The target is elicitor-responsive protein 3 from rice (Oryza sativa subsp. indica). The site is mostly a face of beta strands, bordered by loops and a short helical stretch, and the binder is a 119-residue nanobody.

Target sequence: MVQGTLEVLLVGAKGLENTDYLCNMDPYAVLKCRSQEQKSSVASGKGSDPEWNETFMFSVTHNATELIIKLMDSDSGTDDDFVGEATISLEAIYTEGSIPPTVYNVVKEEEYRGEIKVGLTFTPEDDRDRGLSEEDIGGWKQSS

Starting nanobody: EVQLLESGGGEVQPGGSLRLSCAASGFPFSGTSSSWYRQAPGKQREWVSVIMLNGVTYYAESVKGRFTISRDNAKNTLYLQMSSLRAEDTAVYYCAKNTFNGTSPPTYWGQGTLVTVKP

Structure prediction before any mutation:
Amino acid sequence: MVQGTLEVLLVGAKGLENTDYLCNMDPYAVLKCRSQEQKSSVASGKGSDPEWNETFMFSVTHNATELIIKLMDSDSGTDDDFVGEATISLEAIYTEGSIPPTVYNVVKEEEYRGEIKVGLTFTPEDDRDRGLSEEDIGGWKQSS
Amino acid sequence: EVQLLESGGGEVQPGGSLRLSCAASGFPFSGTSSSWYRQAPGKQREWVSVIMLNGVTYYAESVKGRFTISRDNAKNTLYLQMSSLRAEDTAVYYCAKNTFNGTSPPTYWGQGTLVTVKP
């Protein structure tokens, strides 16, 4: 069972479904991998074409088969709206080590709601000196 | 204490090259992803490049093919090699350490180094 760190580069999105007539939406992303969840910043002023260029780290094993990215529209004074989600398969990342920024469909109820661009990298625990010193995720390579 | 110190900025003609350095103390660059950002006068800070934990690099479209991020783990130093510089690259350049849990914006910043590309 391979363990390690999945790093996600959230580049941005394009063509998100936009229902406002005057205002741009203020999108943010909620990234989920198994039971882990992290949130991006709110992309104010970019409407349906947000740019983030933010990185996220998840501790994973080979049993983590997908990354789910939910796009939300931040709304002051009310609950945030669900825009759509992308599902990204992780099976290839465990052998490839990296997948360059790639476009994925954002869907809501099986309807296209735009696209998101995401890069993935995976660092196996062996490259992080697995063994006696695994309390600190900061170590990249040690002599062994 | 985490500290980041950028250097290598200066004045350069269009088409020229500069190499920025960011010396870190209090943490190893080998244990985190690290980024370069820049802020031009009167503009919002913008992301330039990131080097990931496993060494994979990504770039903003505006600098792709002209800038190269790298790190030297032995010197605990992050670099940005800039070439084919243009007037729009004029900005204060900052290195940043990403937090372990990956929330934006980065927690630690240097004081910056000014790059001026003369028109």

Every structure and outcome here comes from computation, and none from a lab measurement. Residues are numbered sequentially along each chain, not by an antibody scheme. Each mutant is compared with the parent sequence, meaning the best design so far.

Pro28, in the nanobody's CDR1, has no steady contact with the target. Is Pro28Ala expected to keep, gain or lose binding? It is likely to keep it, and the parent sequence stays unchanged. Alanine finds no lasting partner either, although the pose shifts and contacts form elsewhere. This side chain probably contributes little.

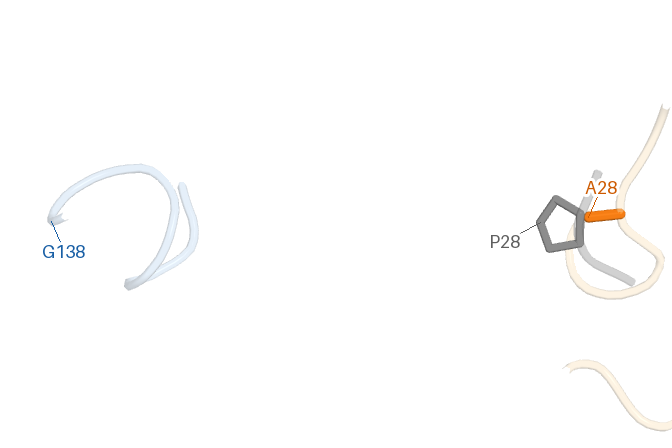
Pro28Ala is shown with target Gly138, with the old side chain in gray, the new one in orange and the target in blue. Each close-up shows one of several predicted models, with close polar atoms joined by dashes; some don't hold up in repeat predictions, and the text doesn't count them.

Tyr58, in CDR2, rests against the target's Leu9, Pro101 and Thr121. Does Tyr58Trp hold the target more firmly? Yes, it is predicted to, and this mutant becomes the parent sequence. Tryptophan keeps those neighbors and also reaches target Pro100 and Gly119. Its broader ring seems to cover more of this largely nonpolar patch.

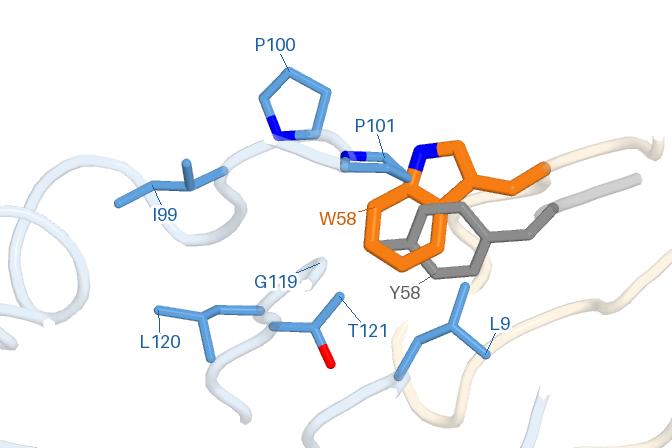
Tyr58Trp is shown with target Leu9, Pro100, Pro101, Gly119 and Thr121.

Would Met52Phe, at a CDR2 position touching target Glu7, Leu9, Thr55 and Thr121, bind better or worse? Neither: predicted binding is about the same, so methionine stays. In a shifted pose, phenylalanine meets the same residues except Leu9, while other contacts come and go. Either hydrophobic side chain appears able to fill this space.

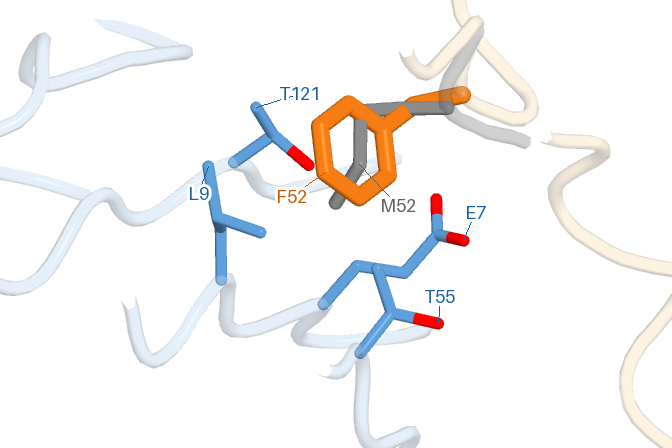
Met52Phe is shown with target Glu7, Leu9, Thr55 and Thr121, with the old binder laid onto the new pose.

Pro105, in CDR3, has no consistent partner on the target. Should we expect Pro105Ser to keep, gain or lose binding? A gain is predicted, and the replacement is carried forward. Serine hydrogen-bonds to target Gln38 through backbone and side chain, bonds to the backbone of Met57 and leans on Phe56. As the pose adjusts, binder Trp47 reaches target Leu9, and binder Leu53 reaches target Arg128. Serine offers a hydroxyl, a backbone NH and flexibility that proline lacks, any of which may help.

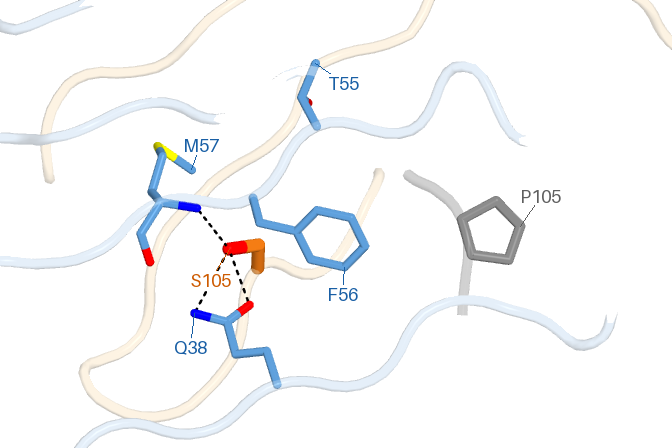
Pro105Ser is shown with target Gln38, Thr55, Phe56 and Met57, with the old binder overlaid on the new pose.

Next door, the nanobody's Ser104 only grazes target Gln38. Does Ser104Leu give a firmer hold? No, the modelled hold is weaker, and the replacement is dropped. Leucine merely brushes target Glu54, and the shifted binder loses contacts, including the hydrogen bond from its Tyr37 to the backbone of target Asn53. The added bulk apparently finds no pocket.

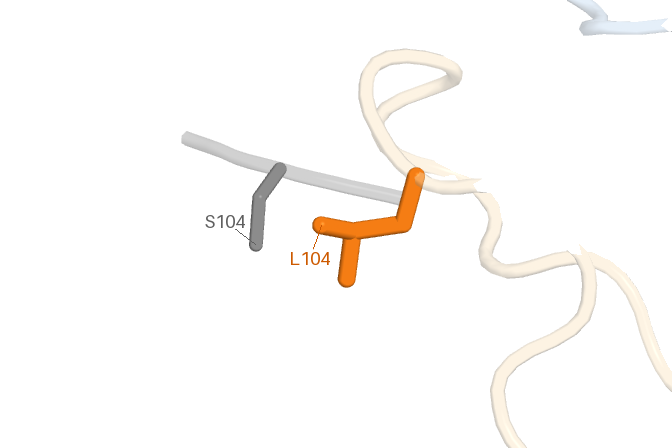
Ser104Leu is shown with the old binder laid onto the new pose.

The nanobody's Trp58 now lies across target Leu9, Pro100, Pro101, Gly119, Leu120 and Thr121. Would Trp58Gly bind better or worse than the parent sequence? Far worse, by prediction, so tryptophan stays. No reliable pose emerges from which to read new contacts, but removing the ring presumably takes away a major anchor.

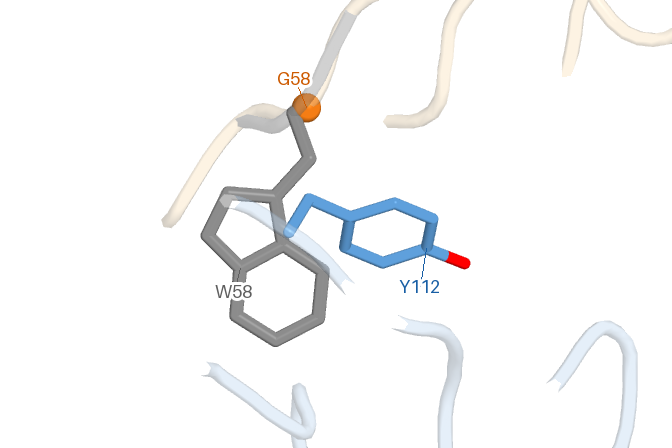
Trp58Gly is shown with target Tyr112, with the old binder overlaid on the new pose.

Is Trp58Phe, which puts a different ring on that same patch, likely to keep, gain or lose binding? It is likely to lose a great deal, and is set aside. Phenylalanine still touches target Leu9, Pro101 and Thr121 and adds Ser143, but misses Pro100, Gly119 and Leu120 as the pose moves. Since tyrosine also trails tryptophan, ring size seems to matter beyond aromatic character alone.

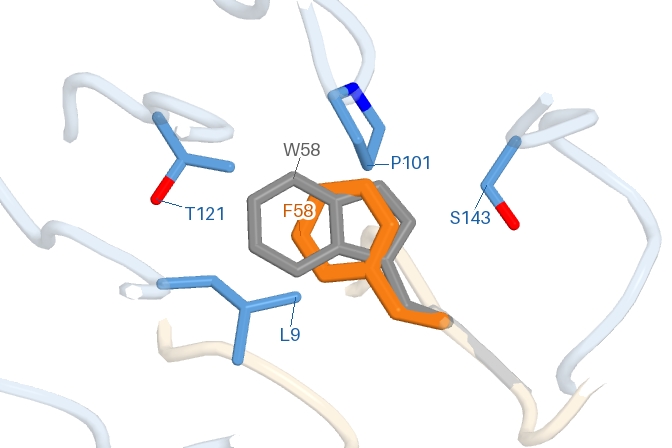
Trp58Phe is shown with target Leu9, Pro101, Thr121 and Ser143, with the old binder laid onto the new pose.

Asn54, in CDR2, hydrogen-bonds to the backbone of target Gly97 and sits against Thr121 and Thr123. Does Asn54Leu leave the target more firmly bound? No, far less firmly in the prediction, and asparagine remains. The mutant cannot be placed with confidence. Leucine is similar in size but has no amide, so the missing hydrogen bond is a plausible cause.

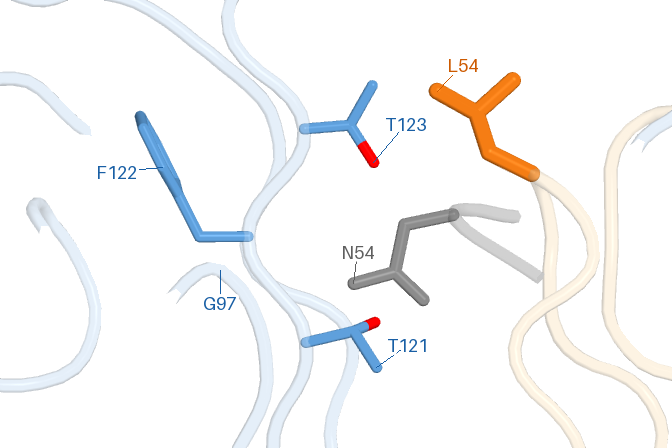
Asn54Leu is shown with target Gly97, Thr121, Phe122 and Thr123.

Phe100, in CDR3, leans on target Met57. Would Phe100Thr bind better or worse? The computed answer is worse, so the parent sequence stands. Threonine still touches Met57, but the pose changes: CDR3 forms new hydrogen bonds along target Gln38 to Ser40, while binder Trp47 leaves target Leu9. A small polar side chain may cover the methionine less well.

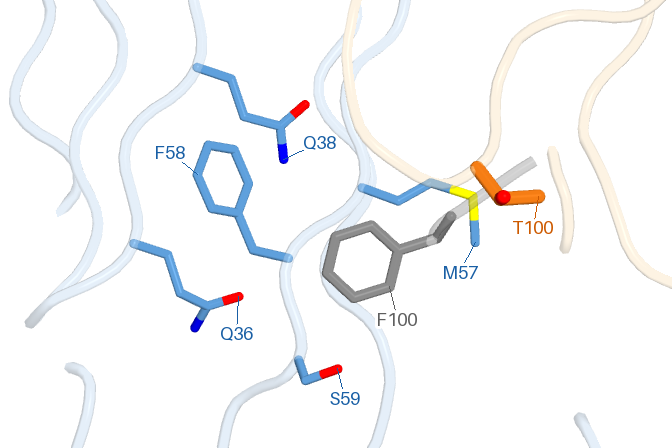
Phe100Thr is shown with target Gln36, Gln38, Met57, Phe58 and Ser59.

Leu53, in CDR2, contacts target Thr5, Thr123 and Arg128, and its backbone hydrogen-bonds to Glu7. Is Leu53Ile expected to keep, gain or lose binding? A large loss is expected, and leucine is retained. Isoleucine preserves the backbone bond but trades those side-chain partners for target Glu7 and Met57, and binder Asn54 loses its bond to target Gly97. Branching closer to the backbone may disturb how the loop sits.

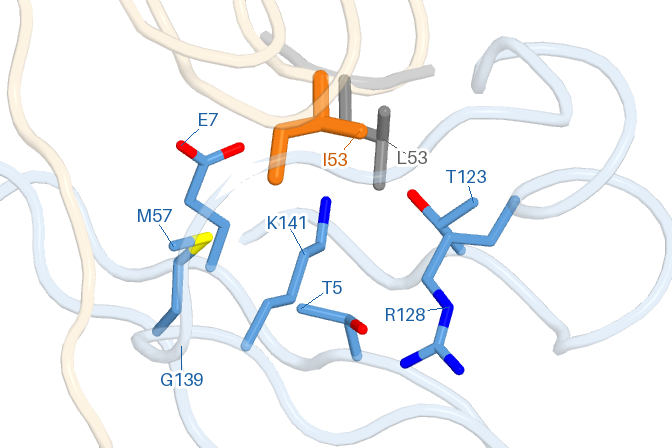
Leu53Ile is shown with target Thr5, Glu7, Met57, Thr123 and Arg128.

Back at the CDR3 phenylalanine resting on target Met57, does Phe100Ile tighten the hold? No, it is predicted to be about as firm, and phenylalanine stays. In a shifted pose, isoleucine meets target Ser40, Glu54 and Phe56 and makes a backbone-to-backbone hydrogen bond with Thr55. Taken with the threonine result, this suggests that hydrophobic character matters more here than a ring.

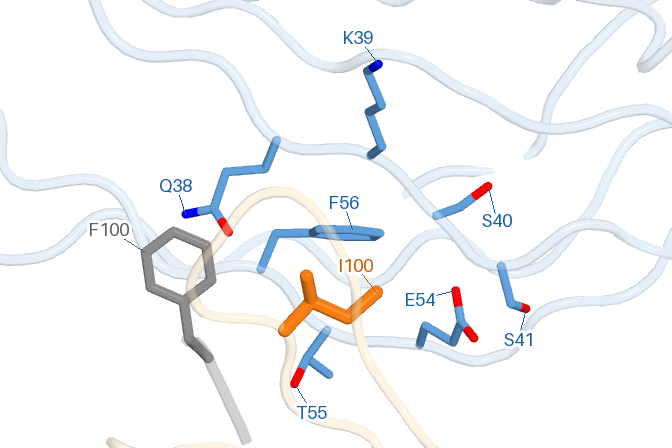
Phe100Ile is shown with target Ser40, Glu54, Thr55 and Phe56, with the old binder overlaid on the new pose.

Ser33, in CDR1, hydrogen-bonds to target Thr55. Would Ser33Tyr bind better or worse? It is modelled as worse and is not adopted. Tyrosine lies against target Thr55 and Met57, bonds to the Thr55 backbone and uses its own backbone to bond to Glu7. Making room for the ring may cost more than it returns, since binder Tyr37, Leu53 and Asn54 all give up contacts as the pose moves.

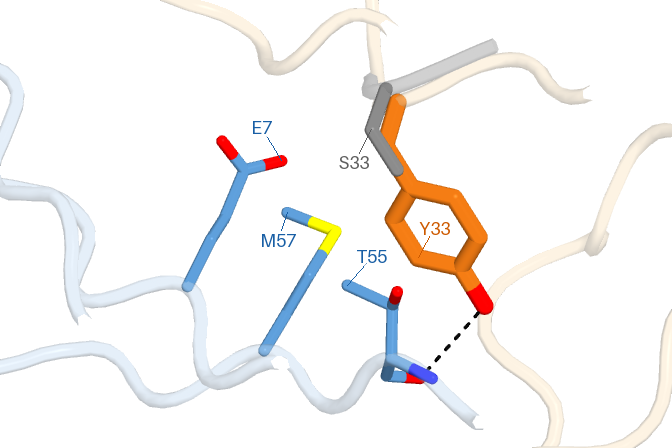
Ser33Tyr is shown with target Glu7, Thr55 and Met57.

Val50, in CDR2, only just reaches target Thr55. Is Val50Tyr likely to keep, gain or lose binding? The predicted loss is large, so valine stays. Tyrosine hydrogen-bonds to target Glu7, but binder Met52 loses that residue and binder Trp47 parts from target Asn53. The large ring probably pushes its neighbors out of position.

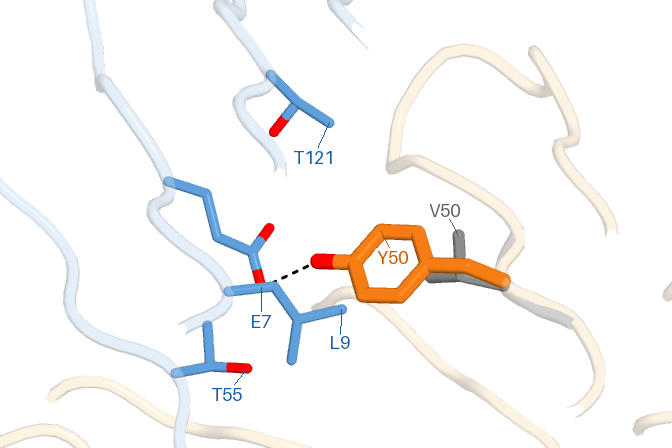
Val50Tyr is shown with target Glu7, Leu9, Thr55 and Thr121, with the old binder laid onto the new pose.

The nanobody's Ser104 still makes only glancing contact with target Gln38. Does Ser104Gly hold the target more firmly? Yes, the computed hold is firmer, and the replacement is kept. Glycine skims target Lys39, Glu54, Thr55 and Phe56. The pose shifts, and binder Ser105 gives up target Gln38 and Phe56 and now bonds to Glu54. These contacts do not explain the gain, though the contrast with leucine suggests that a small, flexible residue helps the loop settle.

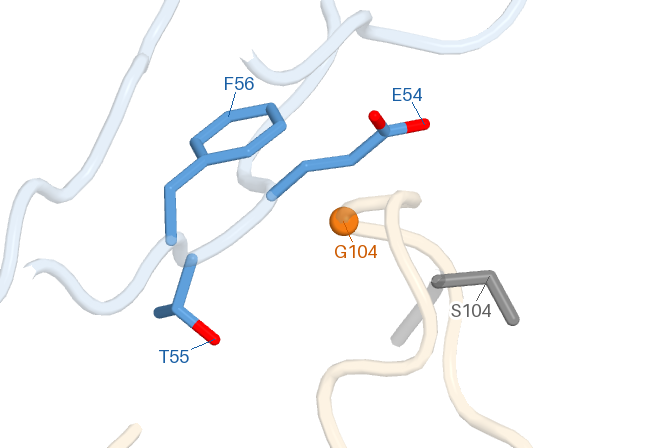
Ser104Gly is shown with target Glu54, Thr55 and Phe56, with the old binder overlaid on the new pose.

The best design overall is Tyr58Trp/Ser104Gly/Pro105Ser. It is predicted to bind far better than the starting nanobody, and its interface is modelled with confidence.

Final sequence: EVQLLESGGGEVQPGGSLRLSCAASGFPFSGTSSSWYRQAPGKQREWVSVIMLNGVTWYAESVKGRFTISRDNAKNTLYLQMSSLRAEDTAVYYCAKNTFNGTGSPTYWGQGTLVTVKP

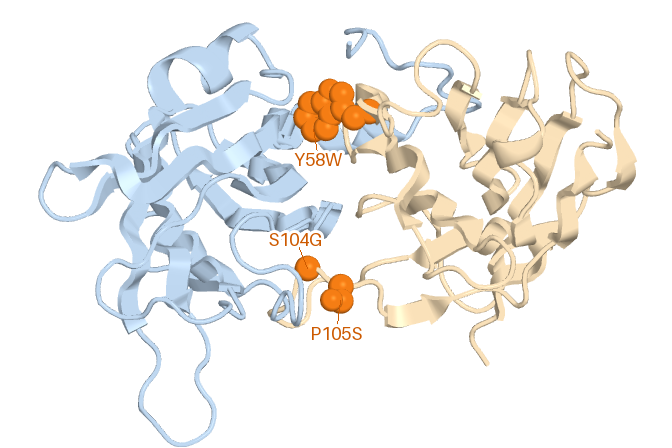
The final complex is shown with the target in pale blue, the binder in pale orange and the Tyr58Trp/Ser104Gly/Pro105Ser replacements as orange spheres.

For this target, the predictions favor an interface built around the binder's CDR2. They favor tryptophan at 58 to span the target patch around Leu9, Pro100, Pro101 and Thr121, asparagine at 54 to bond to the backbone of target Gly97, and leucine at 53 to fit against target Thr5 and Thr123. Binder position 52 accepts methionine or phenylalanine. In CDR3, they favor a hydrophobic residue at 100, glycine at 104 and serine at 105.

They disfavor shrinking the binder's Trp58, making Asn54 nonpolar, moving the branch point of Leu53, or putting a small polar residue at 100. They also argue against bulk at binder positions 33, 50 and 104, where smaller residues appear to let the rest of the interface stay seated.